# Shaping a minibinder against Sphingomonas SspB

The binder covers a surface of a Sphingomonas SspB family protein where strands offer exposed backbone and aromatic side chains, bordered by polar and charged loops. It is an 87-residue minibinder that lays its second helix across this surface, with loops touching the target on either side.

Target sequence: MTEGTPDSLIPYDEIVQDALRAVVGRVLGQVETDGLPGNHHFYITFKTQAQDVNIPQHLIERYPDEMTIVIQNRYWDLHVSPSGFEVGLSFNQVGSKLSIPFAAITAFHDPAVDFALHFSAQVEDQQPEEIAEAENDPVVRPVEDGSNVVSVDFTRKK

Starting binder: SDLRGMSPRELLELLDERFREIRRIVRRGERPSDDLKQDFYNIYTQLRVYLRRRYGYDVPFLKYVFRNEDGEEEYREFRREVIARIQ

All structures and outcomes here are computed rather than measured, with each effect resting on how a structure prediction model rates the interface. Each trial mutates the parent, meaning the best design so far, and only a better predicted binder replaces it.

## Helix 2 and the N-terminal loop

The first trial makes R53L. Binder R53, late in helix 2, forms a salt bridge with target D65 while lying near the like charge of target K47. The variant is a poorer predicted binder. It cannot be placed reliably on the target, which suggests that the salt bridge is worth more than any relief from repulsion.

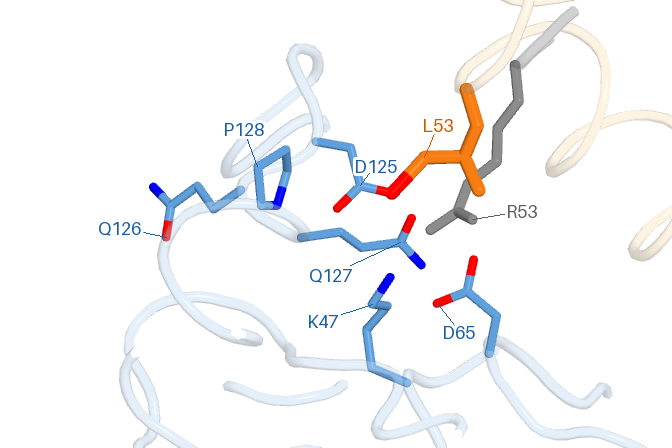
R53L near target K47 and D65, with the old side chain in gray, the new one in orange and target residues in blue. These views use one predicted model apiece and draw its polar contacts as dashes; a bond that most other predictions lack is treated as absent in the text.

R4N changes an arginine in the binder's N-terminal loop that lies against target E61, R62 and P64 and hydrogen bonds to the E61 backbone. A poorer predicted binder results. Asparagine touches only target P64, probably being too short to reach the rest, and binder Q38 also loses its hydrogen bond to the target S90 backbone.

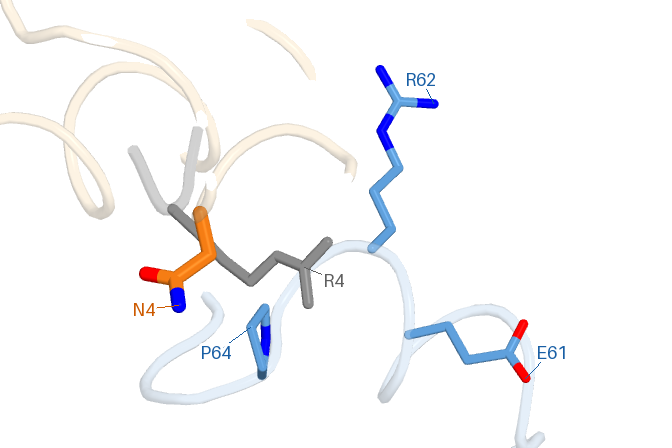
R4N beside target E61, R62 and P64.

The next trial combines D34T, D35A and N42V in helix 2. Binder D34 hydrogen bonds to target N73 and R74, while binder D35 pairs with the charge of R74 and bonds to the target N92 backbone. Binder N42 touches target Y63 and bonds to the target T68 backbone. Together the mutations give a far poorer predicted binder, with no dependable bound structure. Lost polar contacts are a likely cause, though no single mutation can be blamed.

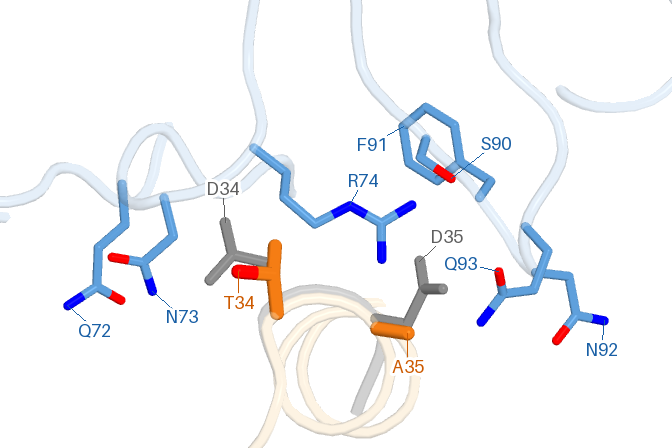
D34T and D35A, overlaid on the parent's pose, near target N73, R74 and N92.

L3F, T45M and R52H also come together. Binder L3 rests on target Y63, binder T45 touches target E66 and hydrogen bonds to target T68, and binder R52 forms a salt bridge with E66. This design is a poorer predicted binder. F3 still meets target Y63, M45 touches target T68 without the hydrogen bond, and H52 lies against target H118. The binder shifts, its R53 gaining a salt bridge to target E66 and its D34 losing the bonds to target N73 and R74. That disturbance may explain the cost, but the mutations' shares are unknown.

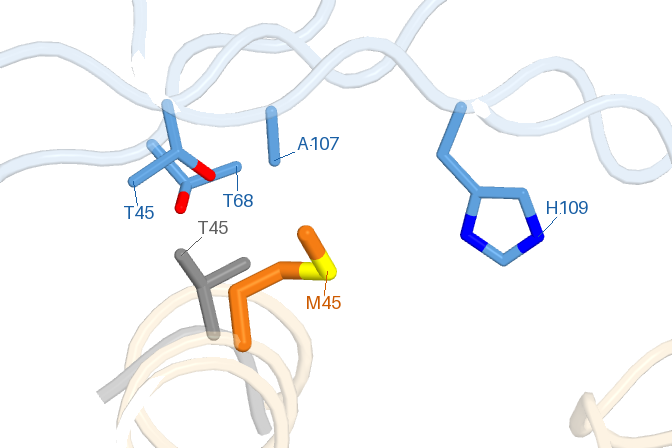
T45M near target T45, T68 and H109, with the parent overlaid on the new pose.

N42L, made alone, replaces the mid-helix asparagine that sits against target Y63 and T68 and bonds to the T68 backbone. It yields a far poorer predicted binder, whose position on the target is uncertain. Leucine is similar in size, but its side chain cannot hydrogen bond, so the amide is probably what this site needs.

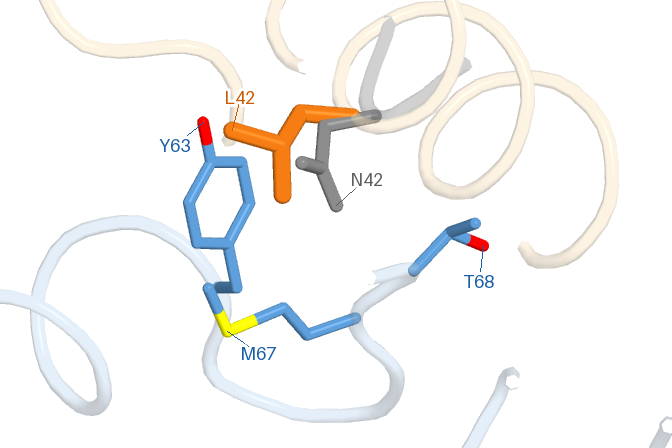
N42L, overlaid on the parent's pose, beside target Y63, M67 and T68.

## The ends of helix 2 and the loop beyond

R53N returns to the binder arginine that pairs with target D65 near target K47. The result is a far poorer predicted binder that finds no clear placement. Polarity alone seems insufficient, since asparagine has neither the reach nor the charge of arginine.

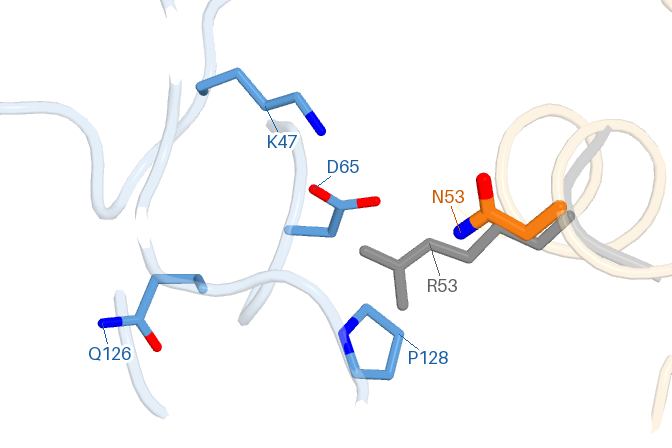
R53N, overlaid on the parent's pose, near target K47 and D65.

R53F puts an aromatic ring in place of the same partner of target D65. This too is a far poorer predicted binder, again without a trustworthy pose. Aliphatic, polar and aromatic replacements all remove the positive charge, pointing to the salt bridge as their common loss.

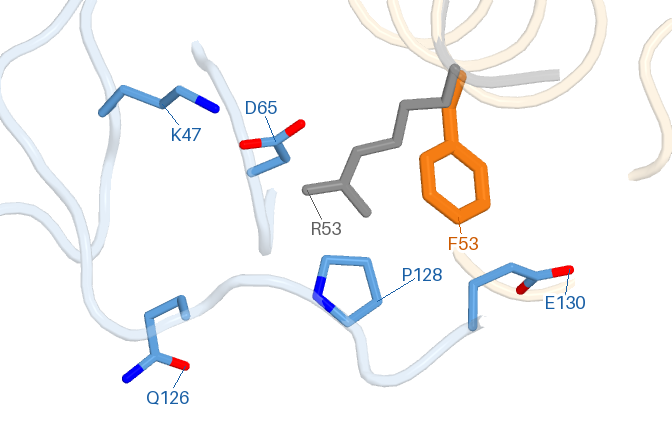
R53F, overlaid on the parent's pose, near target K47 and D65.

In the loop after helix 2, F61N replaces a binder ring that rests against target H109. The mutation makes a far poorer predicted binder. No reliable complex emerges, plausibly because a small polar amide cannot cover the surface that the ring buries.

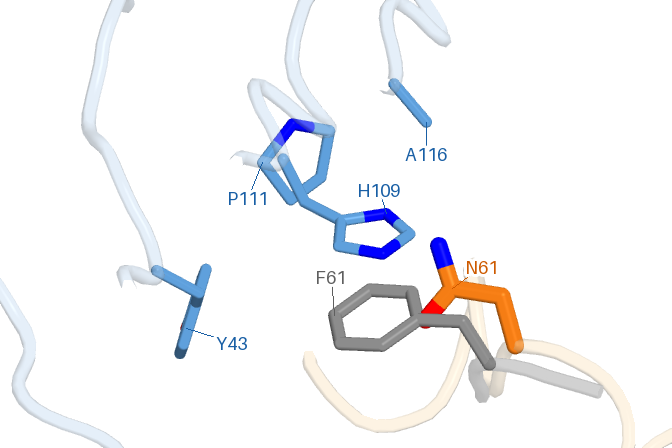
F61N, overlaid on the parent's pose, among target Y43, H109, P111 and A116.

R52Y alters the helix 2 arginine that forms a salt bridge with target E66, close to target K47. The variant is a poorer predicted binder, and its contacts cannot be assigned with confidence. A bulky, neutral ring may be ill suited to this charged patch.

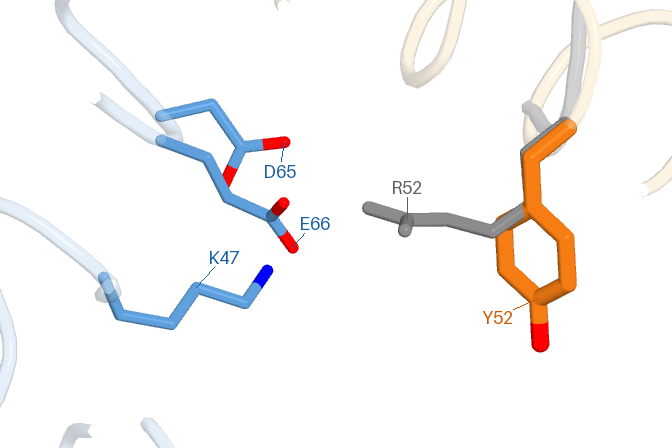
R52Y, overlaid on the parent's pose, near target K47, D65 and E66.

Another trial joins Q38N, K63Y and I86L. Binder Q38 nestles against target I69, V70 and F91 and hydrogen bonds to the backbone of target V70 and S90. Binder K63 only grazes target D114, and I86 in helix 3 has no lasting contact. The combination is a far poorer predicted binder with no settled pose. Shortening Q38 could pull its amide out of bonding range, but the trial does not isolate that change.

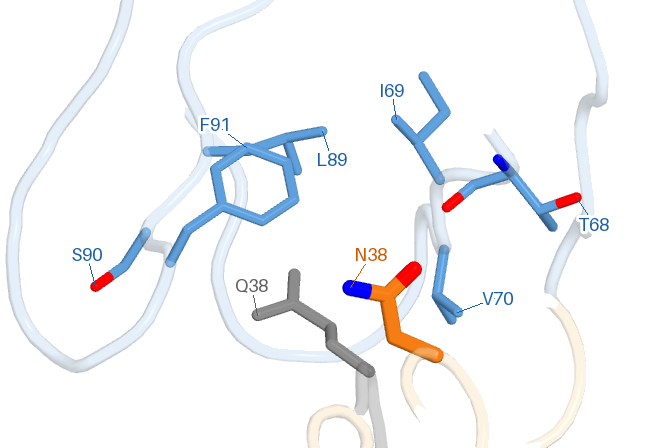
Q38N among target I69, V70, S90 and F91.

D35I, early in helix 2, replaces the aspartate that pairs with target R74 and bonds to the target N92 backbone. The outcome is a poorer predicted binder. Isoleucine makes no consistent contact, the binder shifts, and its Q38 comes away from target I69. A branched hydrocarbon probably has little to offer this polar target loop.

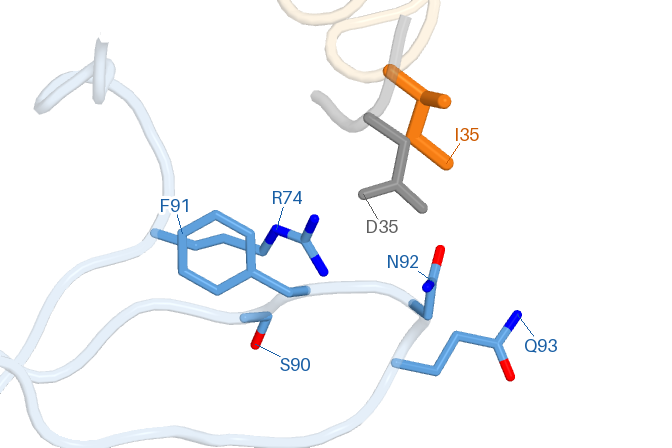
D35I near target R74, F91 and N92.

K63M changes the binder loop lysine that just brushes target D114. The variant is a better predicted binder and becomes the parent. Methionine settles against target P111 and D114, and binder Y64 gains a hydrogen bond to D114, although binder D35 loses its salt bridge with target R74. A flexible, nonpolar side chain likely suits the proline ring better than a charged one does.

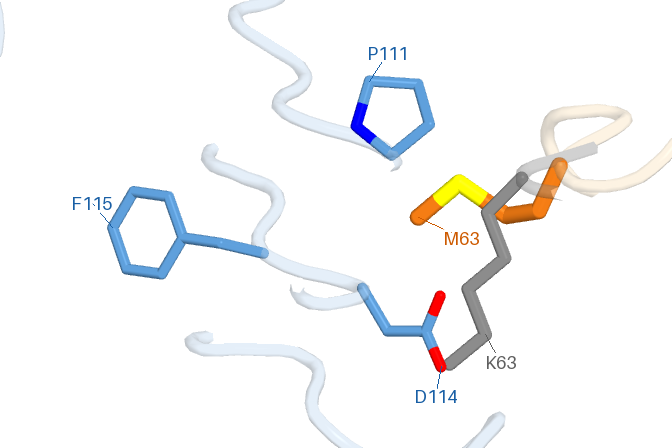
K63M beside target P111, D114 and F115.

## Helix 3 and the edges of the interface

With M63 in place, E77R reverses the charge of a helix 3 residue that has no regular contact with the target. The design is neither a better nor a poorer predicted binder, so the mutation is not kept. R77 also stays clear of the target, which probably explains the tie. Elsewhere, binder Q46 gains contact with target Y63, and binder Y64 loses its bond to target D114.

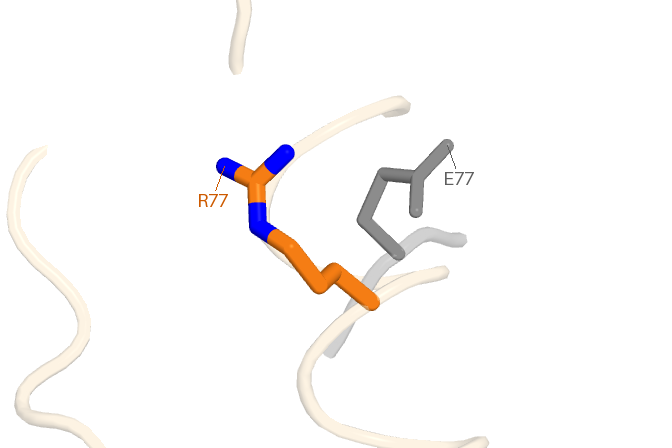
E77R, with no target residue near enough to be drawn.

R52K exchanges the binder arginine that pairs with target E66 for another positive residue. The variant is about as good a predicted binder as the parent, which stays. Lysine holds no steady contact, and the bond from binder Y64 to target D114 disappears again. The salt bridge at binder position 52 thus looks dispensable, and tyrosine's earlier cost may reflect its bulk or lack of charge.

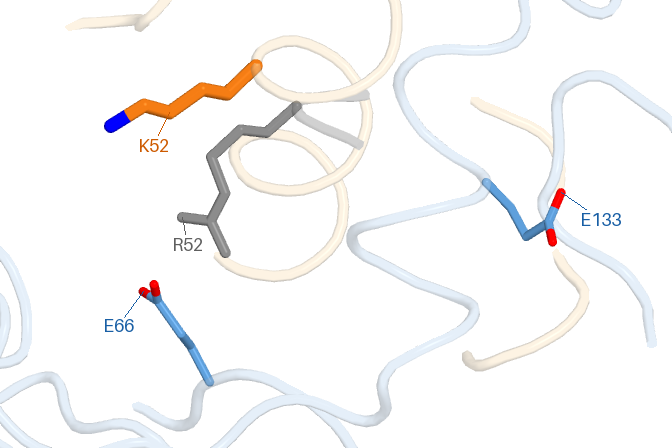
R52K near target E66 and E133.

Y64S, E77R and R85Y are tried as a set. Binder Y64 hydrogen bonds to target D114, whereas E77 and R85 in helix 3 have no stable target partners. The set gives a better predicted binder, and all three mutations carry forward. None of the new side chains engages the target steadily, the pose shifts, and a salt bridge from binder D39 to target R62 is lost. These contacts do not explain the gain.

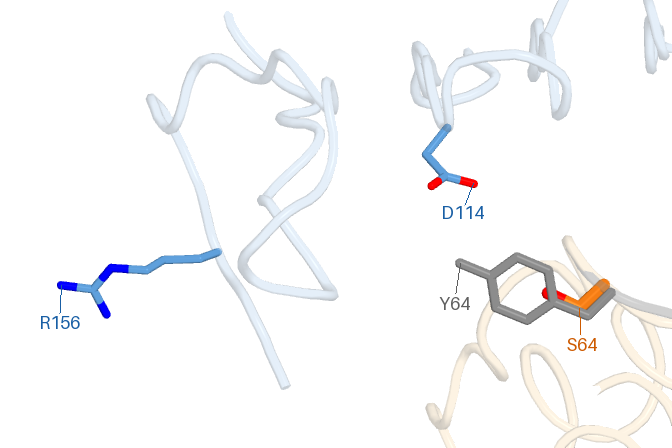
Y64S near target D114 and R156.

## The loop facing target Y43 and H109

F66T replaces a binder loop phenylalanine that lies against target Y43. A better predicted binder results and takes over as parent. Threonine only skims Y43, while the binder shifts and its D34 gains contact with target V70. The smaller side chain may let helix 2 seat more favorably, so a ring that touches the target is not necessarily helping.

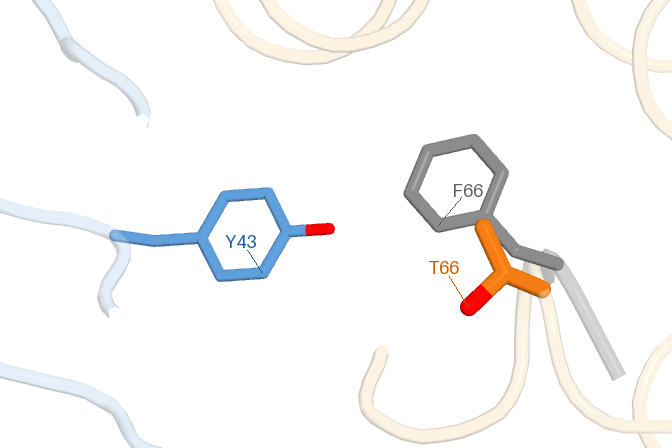
F66T beside target Y43.

F61I changes the binder ring that, in this parent, contacts both target Y43 and H109. The variant is a far poorer predicted binder. Isoleucine keeps H109 and meets target H118 but loses Y43, suggesting that hydrophobicity cannot substitute for the ring's shape and reach.

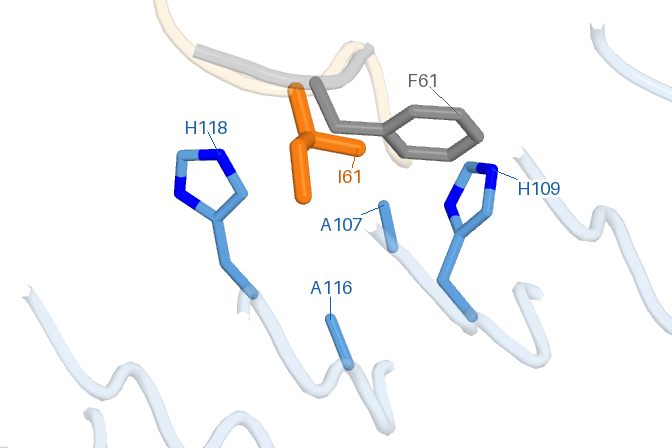
F61I near target H109, A116 and H118, with the parent overlaid on the new pose.

F61E swaps the same ring, between target Y43 and H109, for a negative charge. It also produces a far poorer predicted binder. The glutamate touches and hydrogen bonds to target H118, the pose moves, and binder M63 leaves target P111. Taken with asparagine and isoleucine, this implies that the position favors an aromatic side chain.

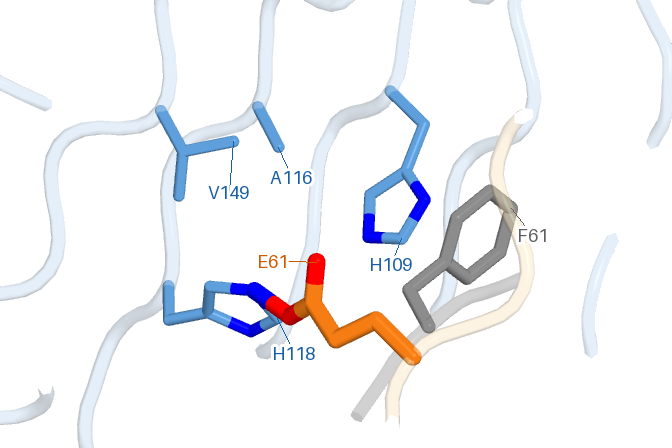
F61E near target H109, A116 and H118, with the parent overlaid on the new pose.

## The whole interface

The best design carries K63M, Y64S, F66T, E77R and R85Y. It is a far better predicted binder than the starting design, and its interface is modelled with confidence.

Final binder: SDLRGMSPRELLELLDERFREIRRIVRRGERPSDDLKQDFYNIYTQLRVYLRRRYGYDVPFLMSVTRNEDGEEEYRRFRREVIAYIQ

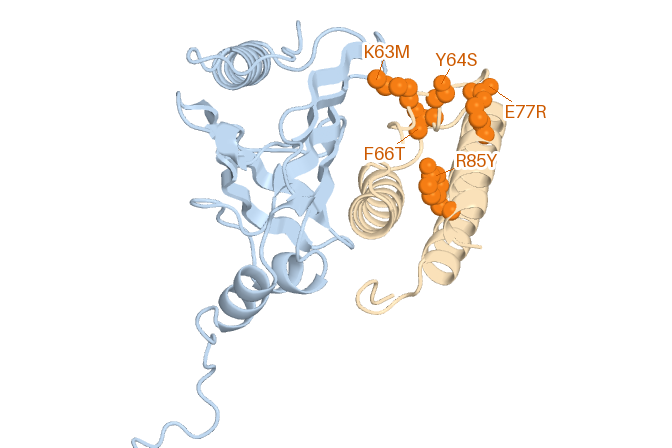
The final complex, with the target in pale blue, the binder in pale orange and side chains that differ from the start as orange spheres.

The predictions favor a helix 2 that meets the target's exposed backbone with polar side chains. The clearest case is binder N42, whose amide bonds to target T68. Binder D35, facing target N92 and Q93, is also preferred over a hydrophobic replacement. Binder D34, Q38 and T45 make hydrogen bonds that look worth keeping, though they change only alongside other positions. Toward the edges, arginine is favored at binder position 53, to pair with target D65, and at position 4, to reach target E61 and R62. Binder position 52 accepts arginine or lysine.

In the loop after helix 2, the predictions favor phenylalanine at 61 against target Y43 and H109, methionine at 63 against target H109, P111 and D114, and the smaller threonine over phenylalanine at 66. Binder R67 completes this patch by bonding to the target P111 backbone and pairing with D114. The changes to avoid are hydrocarbon side chains at binder positions 35 and 42, neutral replacements for the arginines at 4, 52 and 53, and removal of the ring at 61.